# Substitutions in a minibinder against a gamma-glutamylcyclotransferase family protein

The surface this binder covers is made mostly of loops, with a short stretch of helix alongside. It offers a proline, tyrosine rings, polar groups and acidic side chains, and belongs to a gamma-glutamylcyclotransferase family protein from Cyanophyceae.

Target sequence: MQPTTVVFVYGSLLRGGQYHSLLQGAEFLGTDSLNHIDLYSLGPYPMAVRGRNRLYGECYRIPLSLLPRLDELEDHPRVYERQWVQLDSGTFAWVYLGRPEQVQGCSLIPSGRWLVRDQSGA

The binder is a helical miniprotein of 78 residues, starting as: QLSEKERRRLEFRRASPRRRGDIKAFALYEKAGGKITPEVLEQLGLSGPQQDELTKRWFERNRDKLAEFKEAAEEDLQ

Backbone model:
Amino acid sequence: MQPTTVVFVYGSLLRGGQYHSLLQGAEFLGTDSLNHIDLYSLGPYPMAVRGRNRLYGECYRIPLSLLPRLDELEDHPRVYERQWVQLDSGTFAWVYLGRPEQVQGCSLIPSGRWLVRDQSGA
Amino acid sequence: QLSEKERRRLEFRRASPRRRGDIKAFALYEKAGGKITPEVLEQLGLSGPQQDELTKRWFERNRDKLAEFKEAAEEDLQ
């Protein structure tokens, strides 16, 4: 059995998202949330940064060997930095976060939820 | 010794999937005269008209970085 880890995804990796197929075969663990995170729309993609709101998303158990492919997708560490966090449920997971300067001029999504089909500004 | 065009082509091929996809979407956006068309939306995995305004702003905010590699992306889209 290959070693596994947990990822918390909130954008293009969500079900219905552009890159969700990278998680094909991963075990869906459920929805979850992460406090003290502001979600912004970059236009085609969201970016979550440390802040005062709550981020909502999905948790997956993935093979550890998949993590480098997710890192490549997110251009880690240049664009998104992967961080090990404790989610509101108590589950520990990797999450890809940006830096505050990267969202200057972008629109805050107050709900903390990226809806993959109609999430522009909402 | 690589020409500037060959260097840009190589750099494009070595970029992340997200970066390559973004540049391809920008190339389609520019081909359409700066409009969010169905082809642009498909390249970005988007479908809603509210994405159009934010996506246009994103293209324009990032124009300099995206435009440098537009020709390489156009070749890849062929």
């Amino acid at each position: 059995m290959q070693p596994t880890t947990v990822v918390f995804v909130y954008g293009s990796l969500l079900r219905g998202g552009q890159y969700h197929s990278l998680l094909q075969g991963a075990e869906f663990l459920g929805t979850d949330s992460l406090n003290h995170i502001d979600l912004y729309s970059l236009g085609p993609y969201p970016m979550a940064v440390r802040g005062r709101n709550r981020l909502y998303g999905e948790c997956y158990r993935i093979p550890l060997s998949l993590l480098p492919r997710l890192d490549e997708l997110e251009d880690h560490p240049r664009v998104y930095e992967r961080q090990w966090v404790q989610l509101d449920s108590g589950t520990f997971a990797w999450v890809y976060l940006g830096r505050p300067e990267q969202v200057q001029g972008c629109s805050l999504i107050p709900s903390g939820r990226w809806l993959v089909r109609d999430q522009s500004g909402a | 010794q690589l020409s500037e065009k060959e260097r840009r082509r190589l750099e494009f091929r070595r970029a992340s999937p997200r970066r390559r996809g973004d540049i391809k979407a920008f190339a389609l956006y520019e081909k359409a005269g700066g409009k969010i068309t169905p082809e642009v939306l498909e390249q970005l995995g988007l479908s809603g008209p509210q994405q159009d305004e934010l996506t246009k702003r994103w293209f324009e905010r990032n124009r300099d970085k995206l435009a440098e590699f537009k020709e390489a992306a156009e070749e890849d889209l062929q």

At the outset, binder Arg18 hydrogen-bonds to target Ser12 and forms a salt bridge with target Glu74, while binder Asp22 hydrogen-bonds to target Tyr45. The binder's Leu44, Leu46 and Trp58 gather around target Pro44.

All structures and binding outcomes here are computed, with no experiment behind them. Each mutant is compared with the baseline, the best design up to that point.

## W58F

Bearing the W58F substitution, the binder is predicted to bind the target more strongly. Trp58, in the binder's fourth helix, rests on target Pro44 alone, whereas phenylalanine also reaches target Leu42 and Tyr45. The smaller, wholly nonpolar ring probably settles more closely into this loop. W58F joins the baseline.

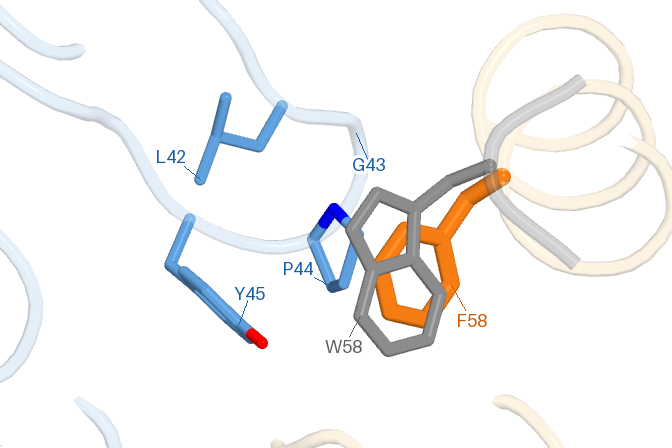
W58F beside target Leu42, Gly43, Pro44 and Tyr45, with the old side chain gray, the new one orange and target residues blue. The close-ups each come from a single predicted structure, whose polar contacts are dashed; a bond that most other predictions lack is treated as absent in the text.

## G21D

Predicted binding strength for the G21D mutant is far higher than for the baseline. Gly21, in the binder's second helix, has no lasting contact, while aspartate hydrogen-bonds to target Tyr19. A carboxylate is a good acceptor for a tyrosine hydroxyl, and replacing glycine may also steady the helix. A close approach of like charges, binder Arg19 and target Arg78, disappears too. G21D is carried forward.

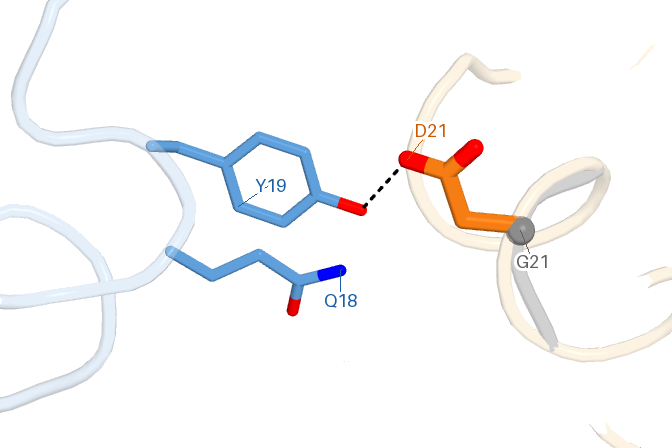
G21D with target Gln18 and Tyr19.

## F58Y

Given F58Y, the mutant is expected to fall far short of the baseline in binding the target. Binder Phe58 lies against target Pro44 and Tyr45, but with tyrosine the binder cannot be placed reliably. The added hydroxyl may suit this snug site poorly, though there are no dependable new contacts to check. Phenylalanine stays.

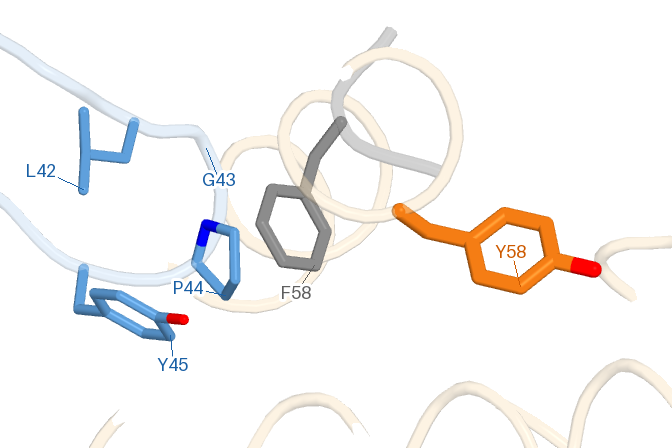
F58Y laid onto the baseline's pose, with target Leu42, Gly43, Pro44 and Tyr45.

## L54F

The prediction for L54F is that it makes the binder bind much worse. Leu54, in the binder's fourth helix, only grazes target Ser41 and Gly43, and the mutant has no convincing bound arrangement. A rigid ring may need more room than this spot offers. The substitution is dropped.

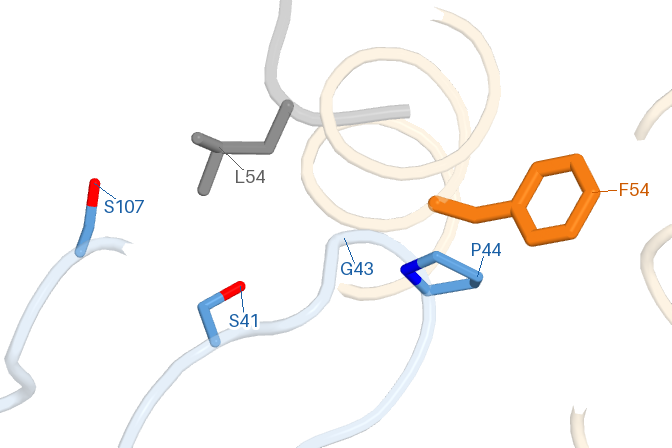
L54F laid onto the baseline's pose, near target Ser41, Gly43, Pro44 and Ser107.

## L54N

With L54N, the binder is predicted to bind with about unchanged strength. Asparagine brushes target Gly43 and gives up leucine's faint contact with target Ser41. Taken with L54F, this suggests that size matters more than polarity at binder position 54. The baseline keeps leucine.

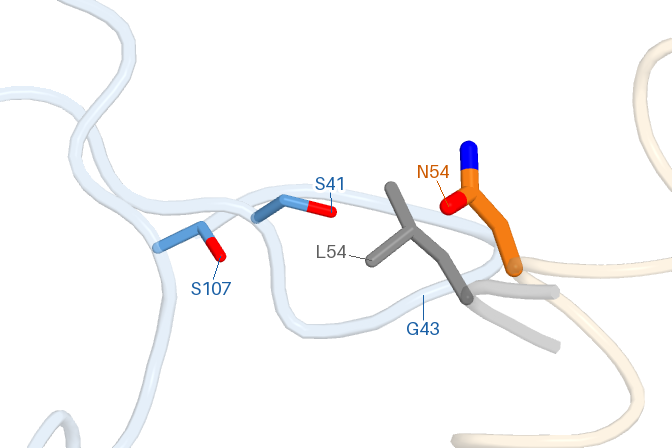
L54N with target Ser41, Gly43 and Ser107.

## F58W

Modelled binding strength for the F58W mutant, which restores the original residue, is far lower than for the baseline. Tryptophan now touches target Leu42 as well as Pro44 and Tyr45, and binder Arg18 gains a hydrogen bond to the backbone of target Leu73. However, binder Pro17 and Asp22 lose their packing against target Leu73 and Tyr45, respectively. The larger ring may disturb how the second helix sits, and Phe58 is retained.

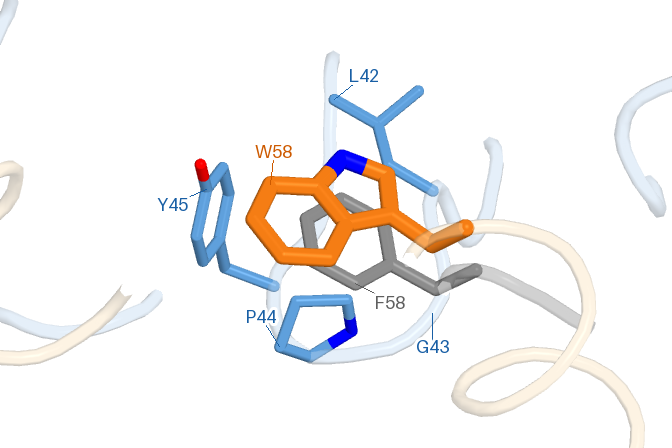
F58W against target Leu42, Gly43, Pro44 and Tyr45.

## Q43E

Given Q43E, the mutant is expected to fall short of the baseline. Gln43, in the binder's third helix, hydrogen-bonds through its backbone to target Gln18, whereas glutamate hardly reaches that residue. Both have the same backbone atoms, so the new charge presumably alters the local positioning. Glutamine stays.

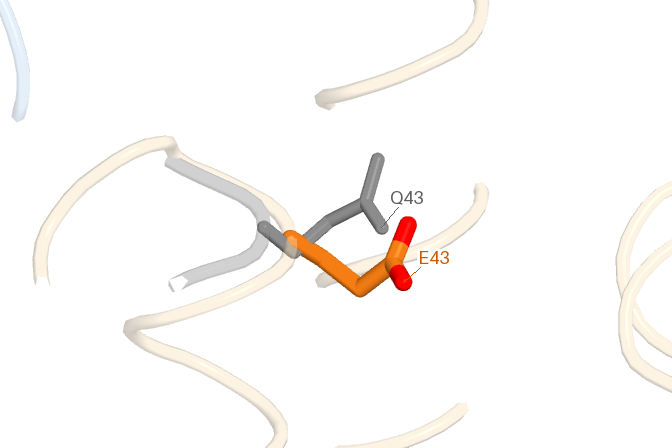
Q43E, with no target residue near enough to be drawn.

## L41R

L41R is computed to make the binder bind better. Leu41, in the binder's third helix, has no stable contact, and arginine only skims target Arg117, a residue of like charge. The gain therefore seems indirect. The backbone of binder Leu46 now hydrogen-bonds to target Arg117, binder Ser47 meets target Val116, and binder Gln51 hydrogen-bonds to the backbone of target Gly43. L41R enters the baseline.

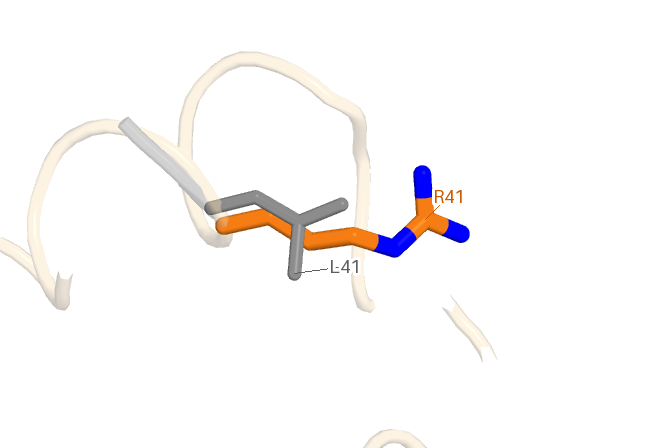
L41R, with no target residue within drawing distance.

## D21F

Bearing D21F, the binder is predicted to bind far less strongly. In this baseline, binder Asp21 hydrogen-bonds to both Gln18 and Tyr19 of the target. Phenylalanine cannot, and instead leans on target Gln18, Pro44 and Tyr45. Binder Thr55 gains packing, but binder Arg18, Gln43 and Leu44 each lose an interaction. Nonpolar contact appears a poor replacement for this polar network, so Asp21 remains.

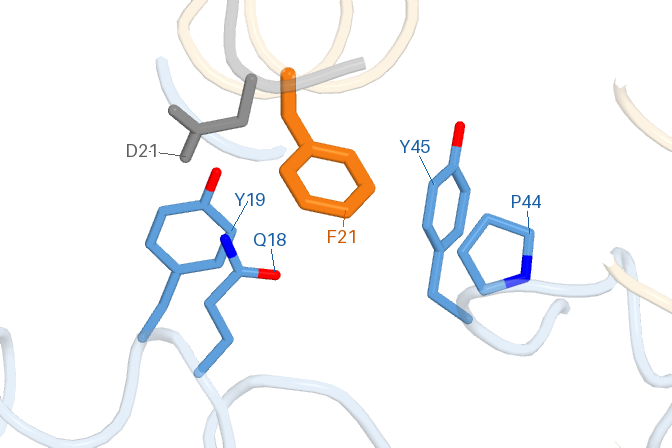
D21F among target Gln18, Tyr19, Pro44 and Tyr45.

## S47I

Computed binding strength for the S47I mutant is roughly level with the baseline. Ser47, in a binder loop, touches target Val116, and isoleucine spreads across target Leu115, Val116 and Arg117. The contacts do not explain why the broader packing brings no clear gain. Serine is kept.

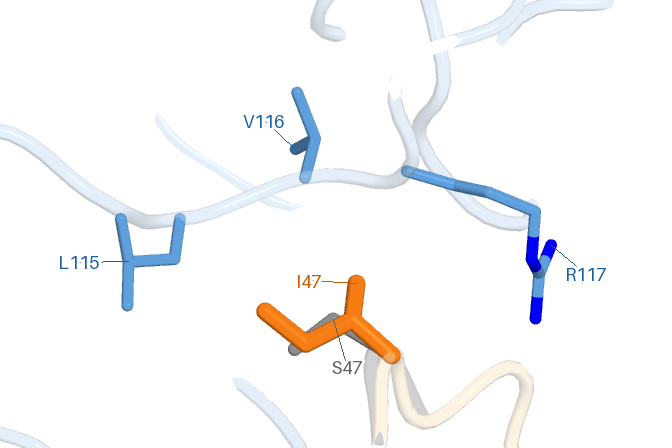
S47I beside target Leu115, Val116 and Arg117.

## T55W

Given T55W, the mutant is expected to trail the baseline by a wide margin. Thr55, in the binder's fourth helix, lightly touches target Gly43 and Pro44. Tryptophan presses on that proline, the binder shifts, and its Leu44 and Leu46 lose their own hold on it. New contacts appear, including binder Ser16 with target Asp75, but apparently cannot make up for the displaced leucines. Threonine stays.

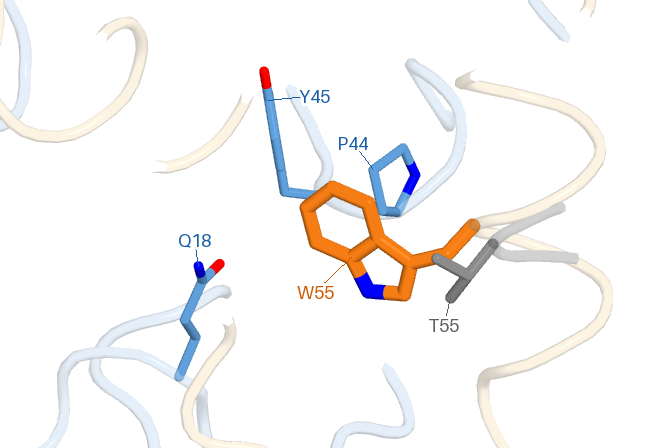
T55W with the old binder laid onto the new pose, near target Gln18, Pro44 and Tyr45.

## F58Y with Arg41 present

On the current baseline, F58Y is predicted to make binding much worse. Binder Phe58 nestles against target Leu42, Pro44 and Tyr45, while tyrosine packs only against the proline and hydrogen-bonds to Tyr45. Binder Leu46 loses its bond to target Arg117, and binder Gln51 switches from target Gly43 to Ser41. The hydroxyl's new bond seems to come at the expense of the surrounding fit. The baseline is unchanged.

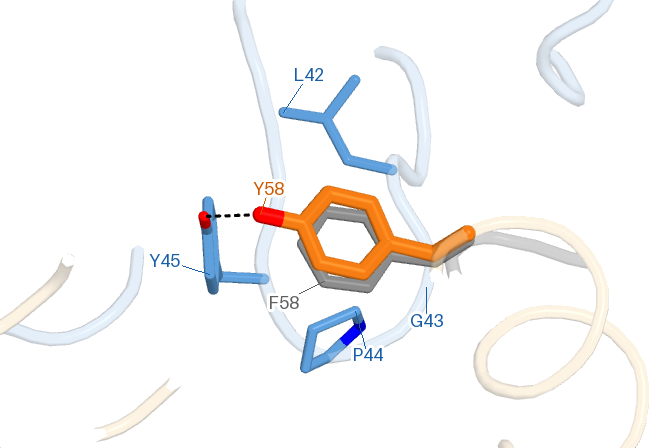
F58Y with target Leu42, Gly43, Pro44 and Tyr45.

## S16F

Carrying S16F, the binder is predicted to bind far more weakly. Ser16, in the loop just before the binder's second helix, makes glancing contact with target Glu72 and Leu73. No trustworthy complex emerges for the mutant, so crowding against the target helix is only a plausible explanation. Serine remains.

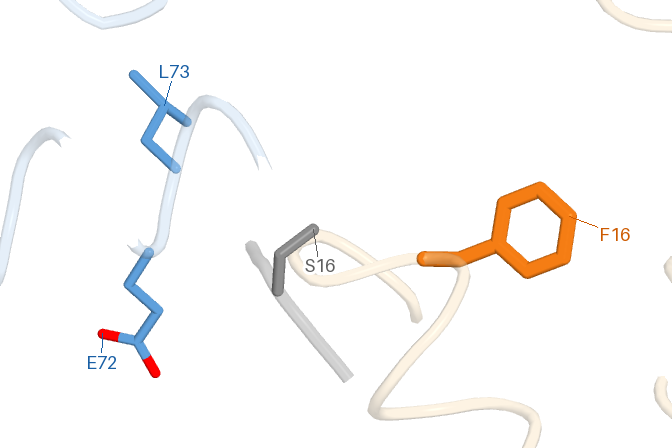
S16F laid onto the baseline's pose, beside target Glu72 and Leu73.

## T55F

Predicted binding strength for the T55F mutant is far below the baseline's. Binder Thr55 just reaches target Gly43 and Pro44, and with phenylalanine the binder's placement becomes uncertain. Together with T55W, this suggests too little space for an aromatic ring. The substitution is not kept.

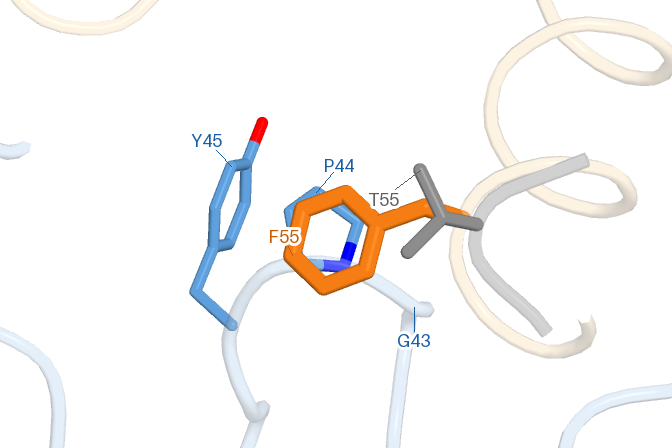
T55F laid onto the baseline's pose, with target Gly43, Pro44 and Tyr45.

## L46V

Given L46V, the mutant is expected to bind far less well than the baseline. Binder Leu46, in a loop, rests on target Pro44 while its backbone bonds to target Arg117. Valine holds neither contact, and the links from binder Ser47 to target Val116 and binder Gln51 to target Gly43 also go. Although nonpolar, valine is probably too short to anchor the loop. Leucine stays.

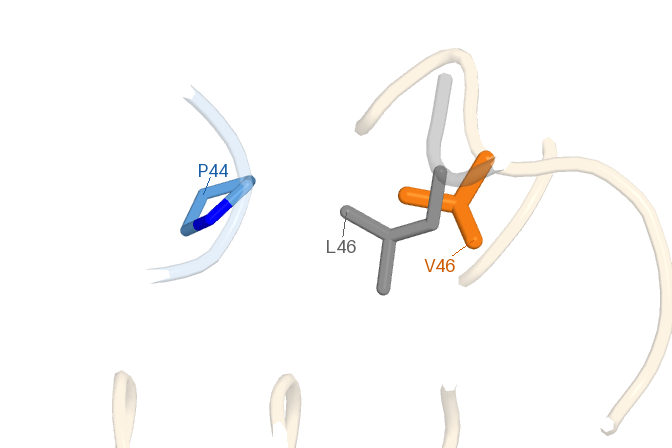
L46V with target Pro44.

## L46E

L46E is modelled to make the binder bind much worse. Glutamate only brushes target Pro44, the backbone bond to target Arg117 vanishes, and binder Ser47 and Gln51 lose the same contacts as with valine. A charged group is a poor partner for a proline ring, so this position seems to need both reach and nonpolar character. Leucine is retained.

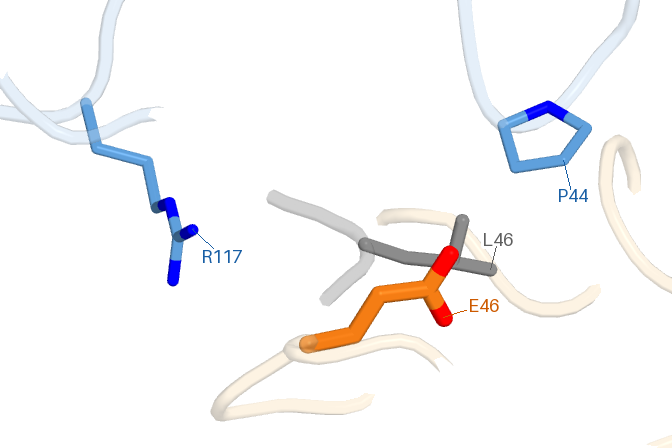
L46E with target Pro44 and Arg117.

## What this target wants from a binder

The best design overall is G21D+L41R+W58F, predicted to bind far better than the start and modelled with a confident interface.

Final sequence: QLSEKERRRLEFRRASPRRRDDIKAFALYEKAGGKITPEVREQLGLSGPQQDELTKRFFERNRDKLAEFKEAAEEDLQ

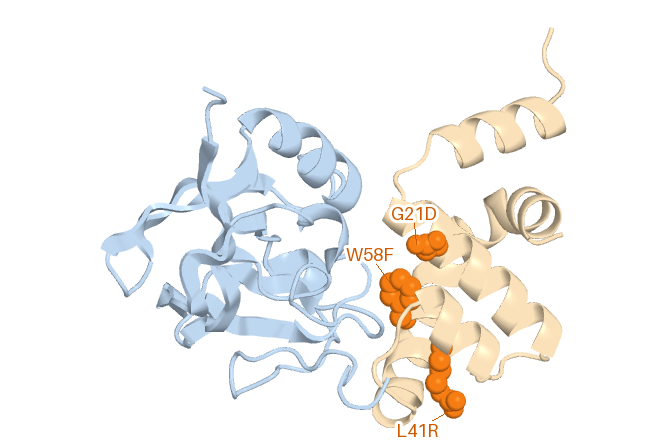
The whole final complex, with the target pale blue, the binder pale orange and the side chains of G21D, L41R and W58F as orange spheres.

The predictions favor a closely fitted nonpolar cluster around target Pro44, made of binder Leu44, Leu46 and Phe58. Among the residues tried, position 46 prefers leucine to valine or glutamate, and position 58 prefers phenylalanine to tryptophan or tyrosine.

Beside that cluster they favor polar partners. Binder Asp21 hydrogen-bonds to target Gln18 and Tyr19, and neutral glutamine at binder position 43 preserves a backbone bond that glutamate loses. Binder Arg18 engages target Ser12 and Glu74, and binder Asp22 engages target Tyr45, though neither is varied here. Arginine at binder position 41 seems to help indirectly, through contacts with target Gly43, Val116 and Arg117. In the final design, that target arginine also forms a salt bridge with binder Glu42.

The predictions disfavor aromatic bulk at binder positions 16, 21, 54 and 55, while asparagine at 54 and isoleucine at 47 are tolerated without clear benefit. On this surface a light contact need not mean spare room, and a new contact should be weighed against those it displaces.